The starting design was an 87-residue helical minibinder against a YkgJ family cysteine cluster protein from Thermotogales. All structures came from modelling, and effects on binding were computed from them rather than measured.

Target sequence: MKKNIGIEIPGICKACGGKCCKTFPGLATPEDFGAPDRDLMREKLLKALISGRWTVDWVDQDAELYFVRPAIKGFEGSVFDHAYNGECTFLTNTGCELDFSERPESCRMLIPKLEERCDPQGYTRMYVSKIWKDYVDVLIDVAIEVENSQ

Starting sequence: MRRRPGESRKEFLRRSLAEALKEGPERFLDRVLAAGSFSAISFVLSQMSEEDLIYYEEKIVEEARKRGYYQLAADMAELFYEALYEN

Modelled complex:
Amino acid sequence: MKKNIGIEIPGICKACGGKCCKTFPGLATPEDFGAPDRDLMREKLLKALISGRWTVDWVDQDAELYFVRPAIKGFEGSVFDHAYNGECTFLTNTGCELDFSERPESCRMLIPKLEERCDPQGYTRMYVSKIWKDYVDVLIDVAIEVENSQ
Amino acid sequence: MRRRPGESRKEFLRRSLAEALKEGPERFLDRVLAAGSFSAISFVLSQMSEEDLIYYEEKIVEEARKRGYYQLAADMAELFYEALYEN
Repeated sequence: MKKNIGIEIPGICKACGGKCCKTFPGLATPEDFGAPDRDLMREKLLKALISGRWTVDWVDQDAELYFVRPAIKGFEGSVFDHAYNGECTFLTNTGCELDFSERPESCRMLIPKLEERCDPQGYTRMYVSKIWKDYVDVLIDVAIEVENSQ
Repeated sequence: MRRRPGESRKEFLRRSLAEALKEGPERFLDRVLAAGSFSAISFVLSQMSEEDLIYYEEKIVEEARKRGYYQLAADMAELFYEALYEN
């Protein structure tokens, strides 16, 4: 499926009340955390996971299919958190707490629709997990390090 | 539903999803939300005929949307697509 660069329309999330973010957080890719520079990735993932506002989730642990996403409200601080529903920790009354450039790739690639839910352009948990697979060693090493320090 | 003696967790998830599917899209989603895994879902879908895949895709995706699980609806649509077209 062809993916178009997302278009931020300021104020739409304020107007719609964050419909997408209320049901599940956006899905990050390794590029959001510095890929392919593995040293930079380690630094950024450490910071994100230590903050408690980002977590590691998965679609299949046996196949090493993991991904990073914002934490769900009420579950901040869990380095590993498996969920299918929940409100994004960054959702506020005025929209996303993160500046557009700091949002997960799936959020930046949303095609806005005022009267319907935004079009995710095929960003799914499986899709991002396949991209993360090339970096799962860095991700899991960092996640375990953070979990052990807490 | 309970795990049987000697049944692995993977086998139990597969069986429970398959049985829930027979009861309909609502029971299937109840089971997914409680303890489903995409690996177990993919296995169950791989055992279905093309006719059943087409029939159940619409109903399951719509049920997820009705419940407000829009990311899960997109995930399910992708899993059905893979089962139909990508083996």

The binder engaged the target mainly through two regions. Around the start of helix 3, its loop residue G36 made a backbone hydrogen bond to target Y84, F38 lay against target V59, Y84 and R125, and S39 hydrogen-bonded to target D60. Around helix 5, binder Y69 met target N85, Y70 met target T23 and R117, and Q71 rested on target F24 while bonding to the backbone of Y123. Farther along, binder E78 hydrogen-bonded to target T124, and D75 and E82 formed salt bridges with target R125 and K130, respectively.

Each step made replacements in the template, meaning the best binder design so far.

## Step 1: E50→K

E50→K was predicted to be neutral and was not kept. Neither side chain at this helix 4 position made lasting contact with the target, which probably explains why reversing the charge mattered so little.

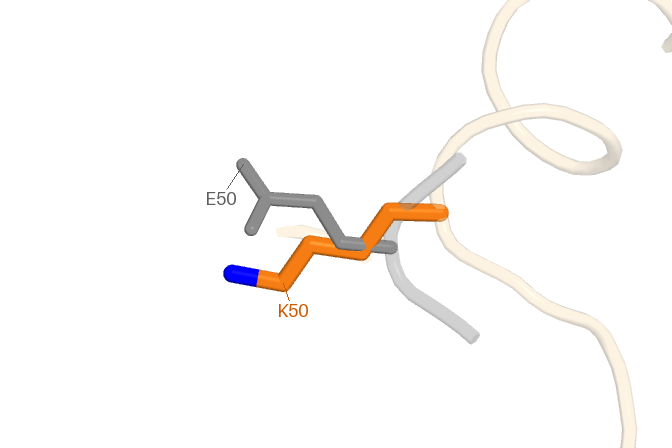
E50→K, with the old side chain gray and the new one orange; target residues, blue in close-ups, are too distant to appear here. The close-ups each come from a single predicted structure, whose polar contacts are dashed; the text follows the consensus of the predictions, so the two can differ.

## Step 2: F38→Y and E82→R

Together, F38→Y and E82→R brought no predicted change, so the template stood. The tyrosine paired backbones with target V59 and touched M126 instead of Y84 and R125. The arginine replaced the salt bridge to target K130 with neighboring positive charges. Gains and losses may have cancelled, or that bridge may have contributed little.

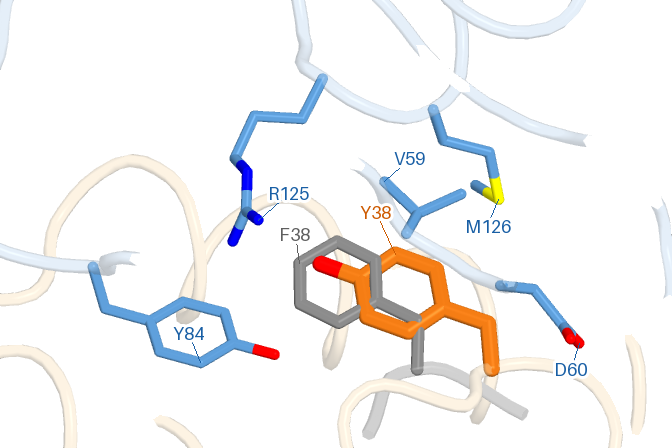
F38→Y beside target V59, D60, Y84, R125 and M126.

## Step 3: Y69→A and E78→S

Y69→A with E78→S gave a large predicted loss and was dropped. The original side chains had reached target N85 and T124. Shortening both could have removed that support, but the variant could not be placed reliably, leaving its contacts unknown.

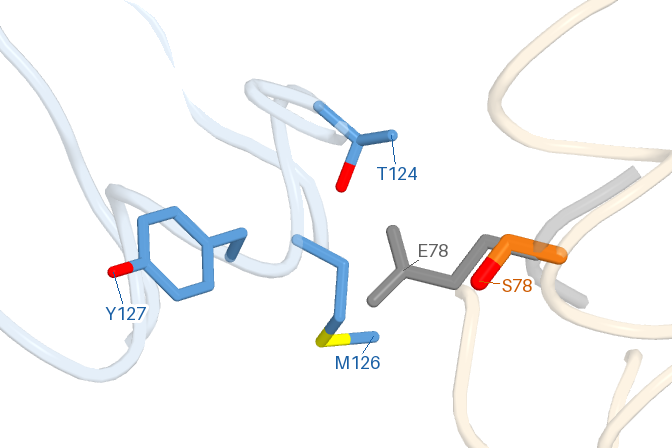
E78→S with target T124, M126 and Y127.

## Step 4: G36→Y and Y69→G

The variant carrying G36→Y and Y69→G was expected to be a weaker binder and was set aside. These loop positions had contacted target Y84 and N85, and the new binding arrangement was uncertain. Tyrosine may have crowded the first loop, or glycine may have loosened the second.

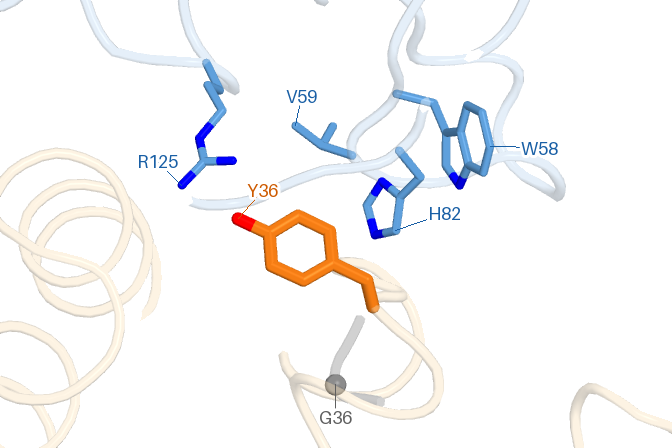
G36→Y near target W58, V59, H82 and R125.

## Step 5: S37→A

S37→A was predicted to be beneficial and entered the template. The loop serine had only grazed target Y84, whereas alanine settled against target D60. Binder S39 gained a backbone hydrogen bond to that aspartate, although F38 lost contact with target Y84 and R125, and E78 lost its bond to target T124. A small methyl group apparently seated the loop better beside D60.

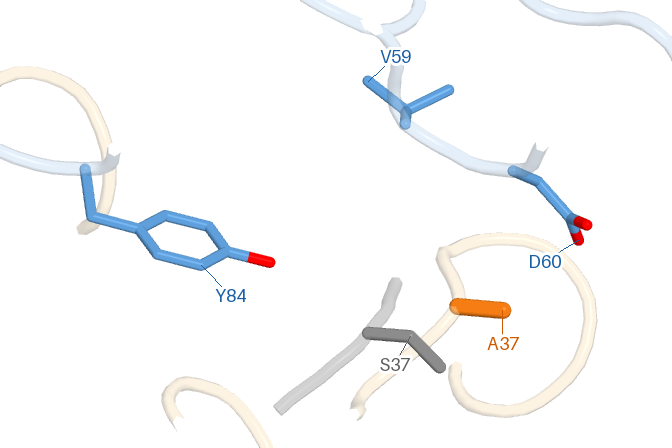
S37→A with target V59, D60 and Y84.

## Step 6: A37→V and E82→Q

Combining A37→V with E82→Q was expected to hurt, and neither was retained. Valine gave up the contact with target D60, and backbone hydrogen bonds from binder F38 and S39 to target V59 and D60 disappeared. Glutamine could not sustain the salt bridge to target K130. Valine's branching may have disturbed the loop, but the two effects were not separated.

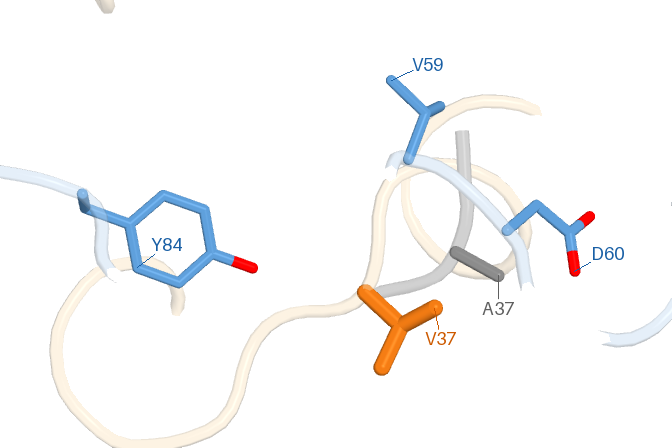
A37→V alongside target V59, D60 and Y84.

## Step 7: K10→E and F38→Y

K10→E plus F38→Y left predicted binding about the same, and the template was unchanged. Position 10, in helix 1, had no persistent target partner with either charge. Tyrosine did what phenylalanine did in this template, pairing backbones with target V59 and lying against V59 and M126.

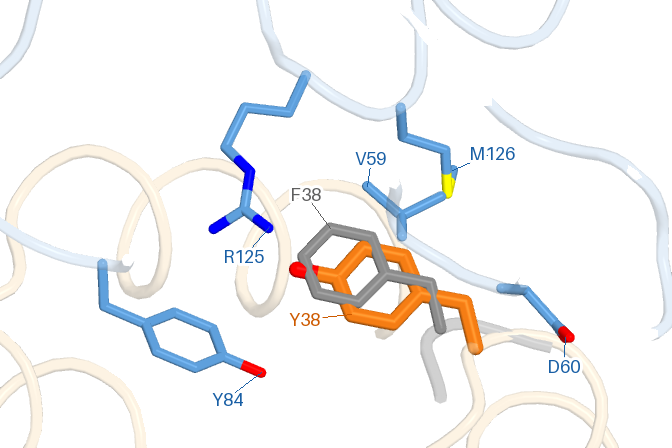
F38→Y among target V59, D60, Y84, R125 and M126.

## Step 8: F38→Y

On its own, F38→Y was predicted to be neutral, so phenylalanine stayed. Tyrosine preserved the contacts with target V59 and M126 and added a hydrogen bond to R125, while the backbone bond to target Y84 passed from binder G36 to V32. An added hydrogen bond often yields little because it replaces bonds to water, as may have happened here.

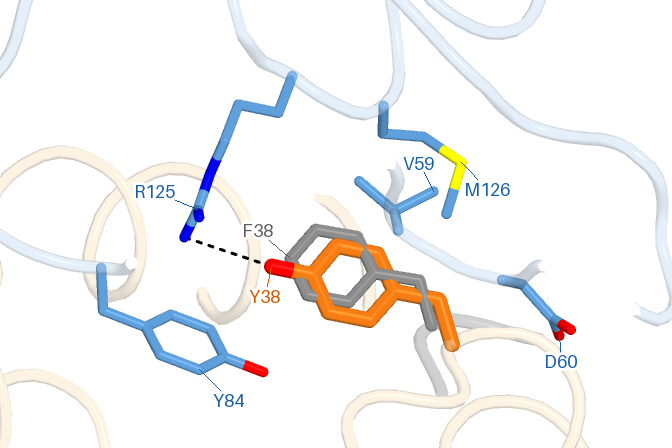
F38→Y and the surrounding target V59, D60, Y84, R125 and M126.

## Step 9: L33→M and S39→T

L33→M and S39→T were jointly predicted to stabilize the complex, and both were carried forward. Methionine, in helix 2, leaned on target Y84 as leucine had. Threonine kept serine's hydrogen bonds to target D60 and also fitted against it, plausibly through its extra methyl group. Binder F38 gained a backbone bond to target D60, while G36 lost its bond to target Y84. Either replacement could have supplied the benefit.

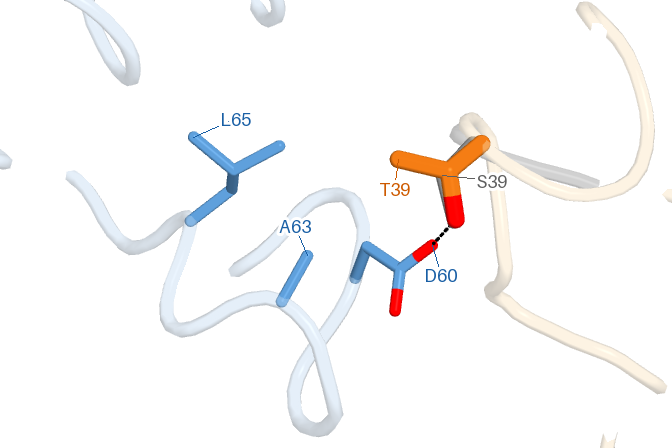
S39→T with target D60, A63 and L65.

## Step 10: Y69→L

Y69→L produced a predicted gain and joined the template. Leucine maintained the loop's contact with target N85, and nearby binder Q71 recovered its hydrogen bond to the backbone of target Y123. The more compact hydrophobic side chain may have let the start of helix 5 sit better.

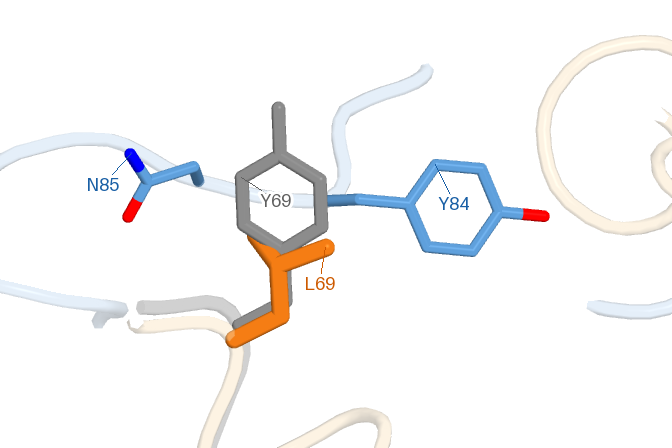
Y69→L next to target Y84 and N85.

## Step 11: I41→V and E78→D

With I41→V and E78→D, the design was expected to be a stronger binder and became the template. Position 41, in helix 3, had no sustained target contact before or after. Aspartate kept the hydrogen bond to target T124 and added contact with target M1. This suggests that the shorter acid fitted well, though valine could have helped within the binder.

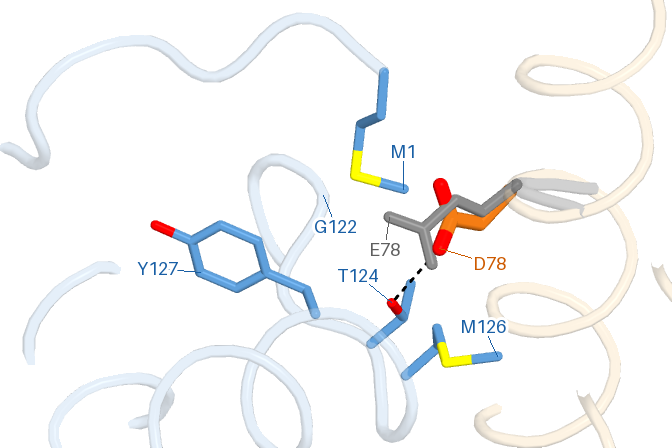
E78→D with target M1, G122, T124, M126 and Y127.

## Step 12: A37→H and Y70→E

The pair A37→H and Y70→E was predicted to be deleterious and was discarded. Histidine touched target D60 but lacked the backbone bond that alanine by then made with V59. Glutamate formed a salt bridge with target R117 but lost tyrosine's contact with T23. The binder shifted, and its F38 parted from target M126. The new charge pair apparently could not offset the disrupted fit.

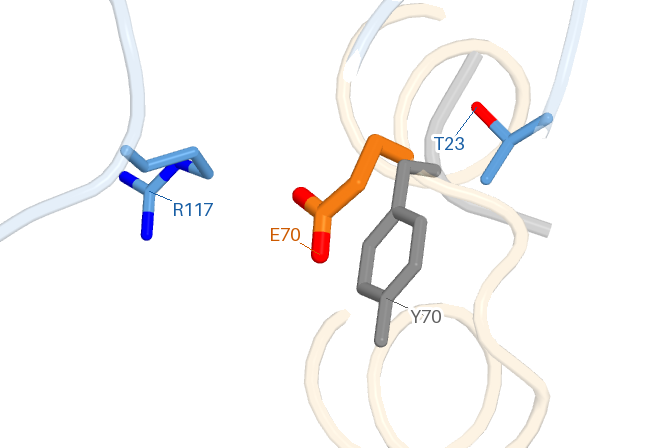
Y70→E beside target T23 and R117.

## Step 13: M33→L and Q71→H

M33→L with Q71→H was predicted to destabilize the complex greatly, so the template stood. Leucine still met target Y84. Histidine stayed against target F24 but lost glutamine's contact with R125 and its bond to the Y123 backbone. Those losses point toward position 71, although the return to leucine may also have cost something.

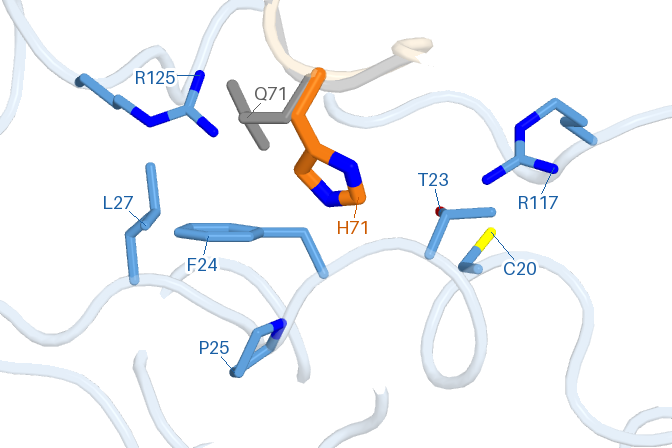
Q71→H amid target residues including T23, F24, R117 and R125.

## Step 14: D78→I and Y81→D

D78→I and Y81→D led to a predicted loss and were not adopted. Isoleucine remained against target T124 but lost the hydrogen bond and the contact with target M1. Position 81 had no regular target partner in either form, so any harm there was probably indirect, perhaps through the stability of helix 5.

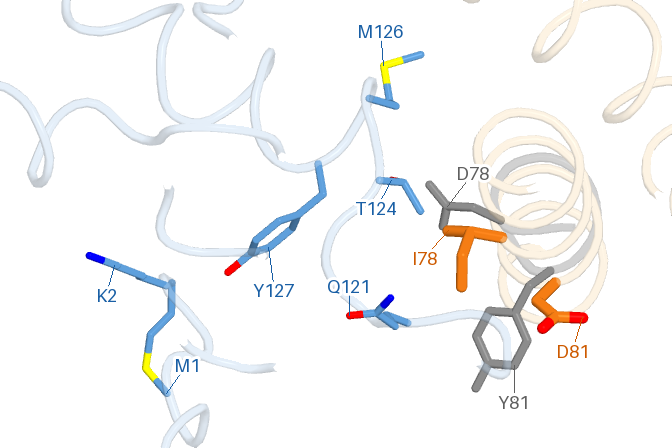
D78→I and Y81→D with target M1, K2, Q121, T124, M126 and Y127.

## Step 15: L72→F

L72→F was expected to hurt, and leucine was retained. Both side chains reached from helix 5 to target Y84, but with phenylalanine, binder Q71 lost contact with target R125. The larger ring may have nudged its neighbor out of place.

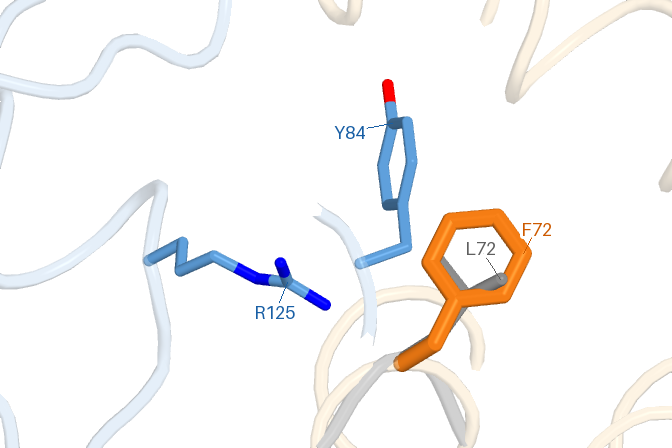
L72→F near target Y84 and R125.

## Step 16: G36→L and L72→R

Introducing G36→L and L72→R was predicted to be strongly deleterious, and both were rejected. No dependable placement emerged, so only the old contacts offer clues. Glycine had skimmed target W58 through Q61, H82 and Y84, where there may have been little room for leucine. Arginine put a long, charged side chain where a hydrophobic one had met target Y84.

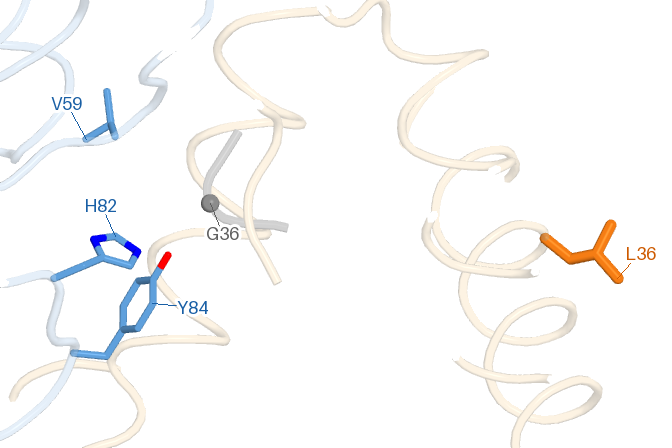
G36→L, laid onto the template's pose, with target V59, H82 and Y84.

## What the target favors

The best design came from step 11 and carried L33→M, S37→A, S39→T, I41→V, Y69→L and E78→D. It was expected to be a much stronger binder than the start, and its interface was modelled with confidence.

Final sequence: MRRRPGESRKEFLRRSLAEALKEGPERFLDRVMAAGAFTAVSFVLSQMSEEDLIYYEEKIVEEARKRGLYQLAADMADLFYEALYEN

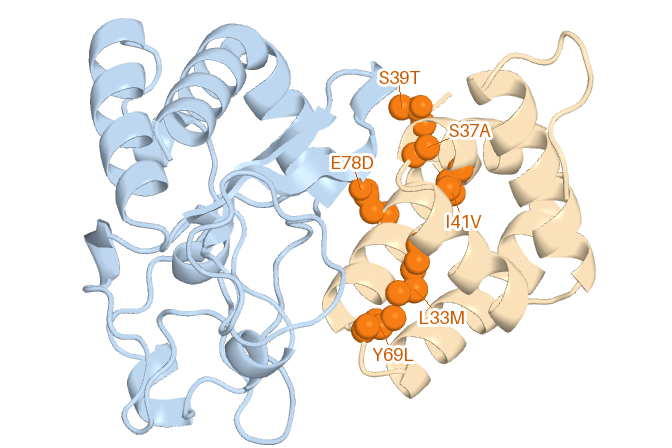
The final complex, with the target pale blue, the binder pale orange and side chains that differ from the start as orange spheres.

Along the target strand bearing V59 and D60, the predictions favored close backbone pairing, with small residues at binder positions 36 and 37, either phenylalanine or tyrosine at 38, and a small hydroxyl side chain at 39. Around target Y84 and N85, they favored medium-sized hydrophobic residues, supplied by binder M33, L69 and L72.

On helix 5, the preferred design set aromatic Y70 against target T23 and R117, the Q71 amide against the target Y123 backbone, L79 against target M126, and the short acids D75 and D78 against target R125 and T124. Binder R9 and E82 added salt bridges to target D62 and K130.

The predictions argued against more bulk at binder positions 36, 37 and 72, a very small residue at 69, and giving up the contacts of 70, 71 and 78, although most of these warnings came from paired replacements. Overall, they favored modest changes in shape that preserved the main hydrogen bonds.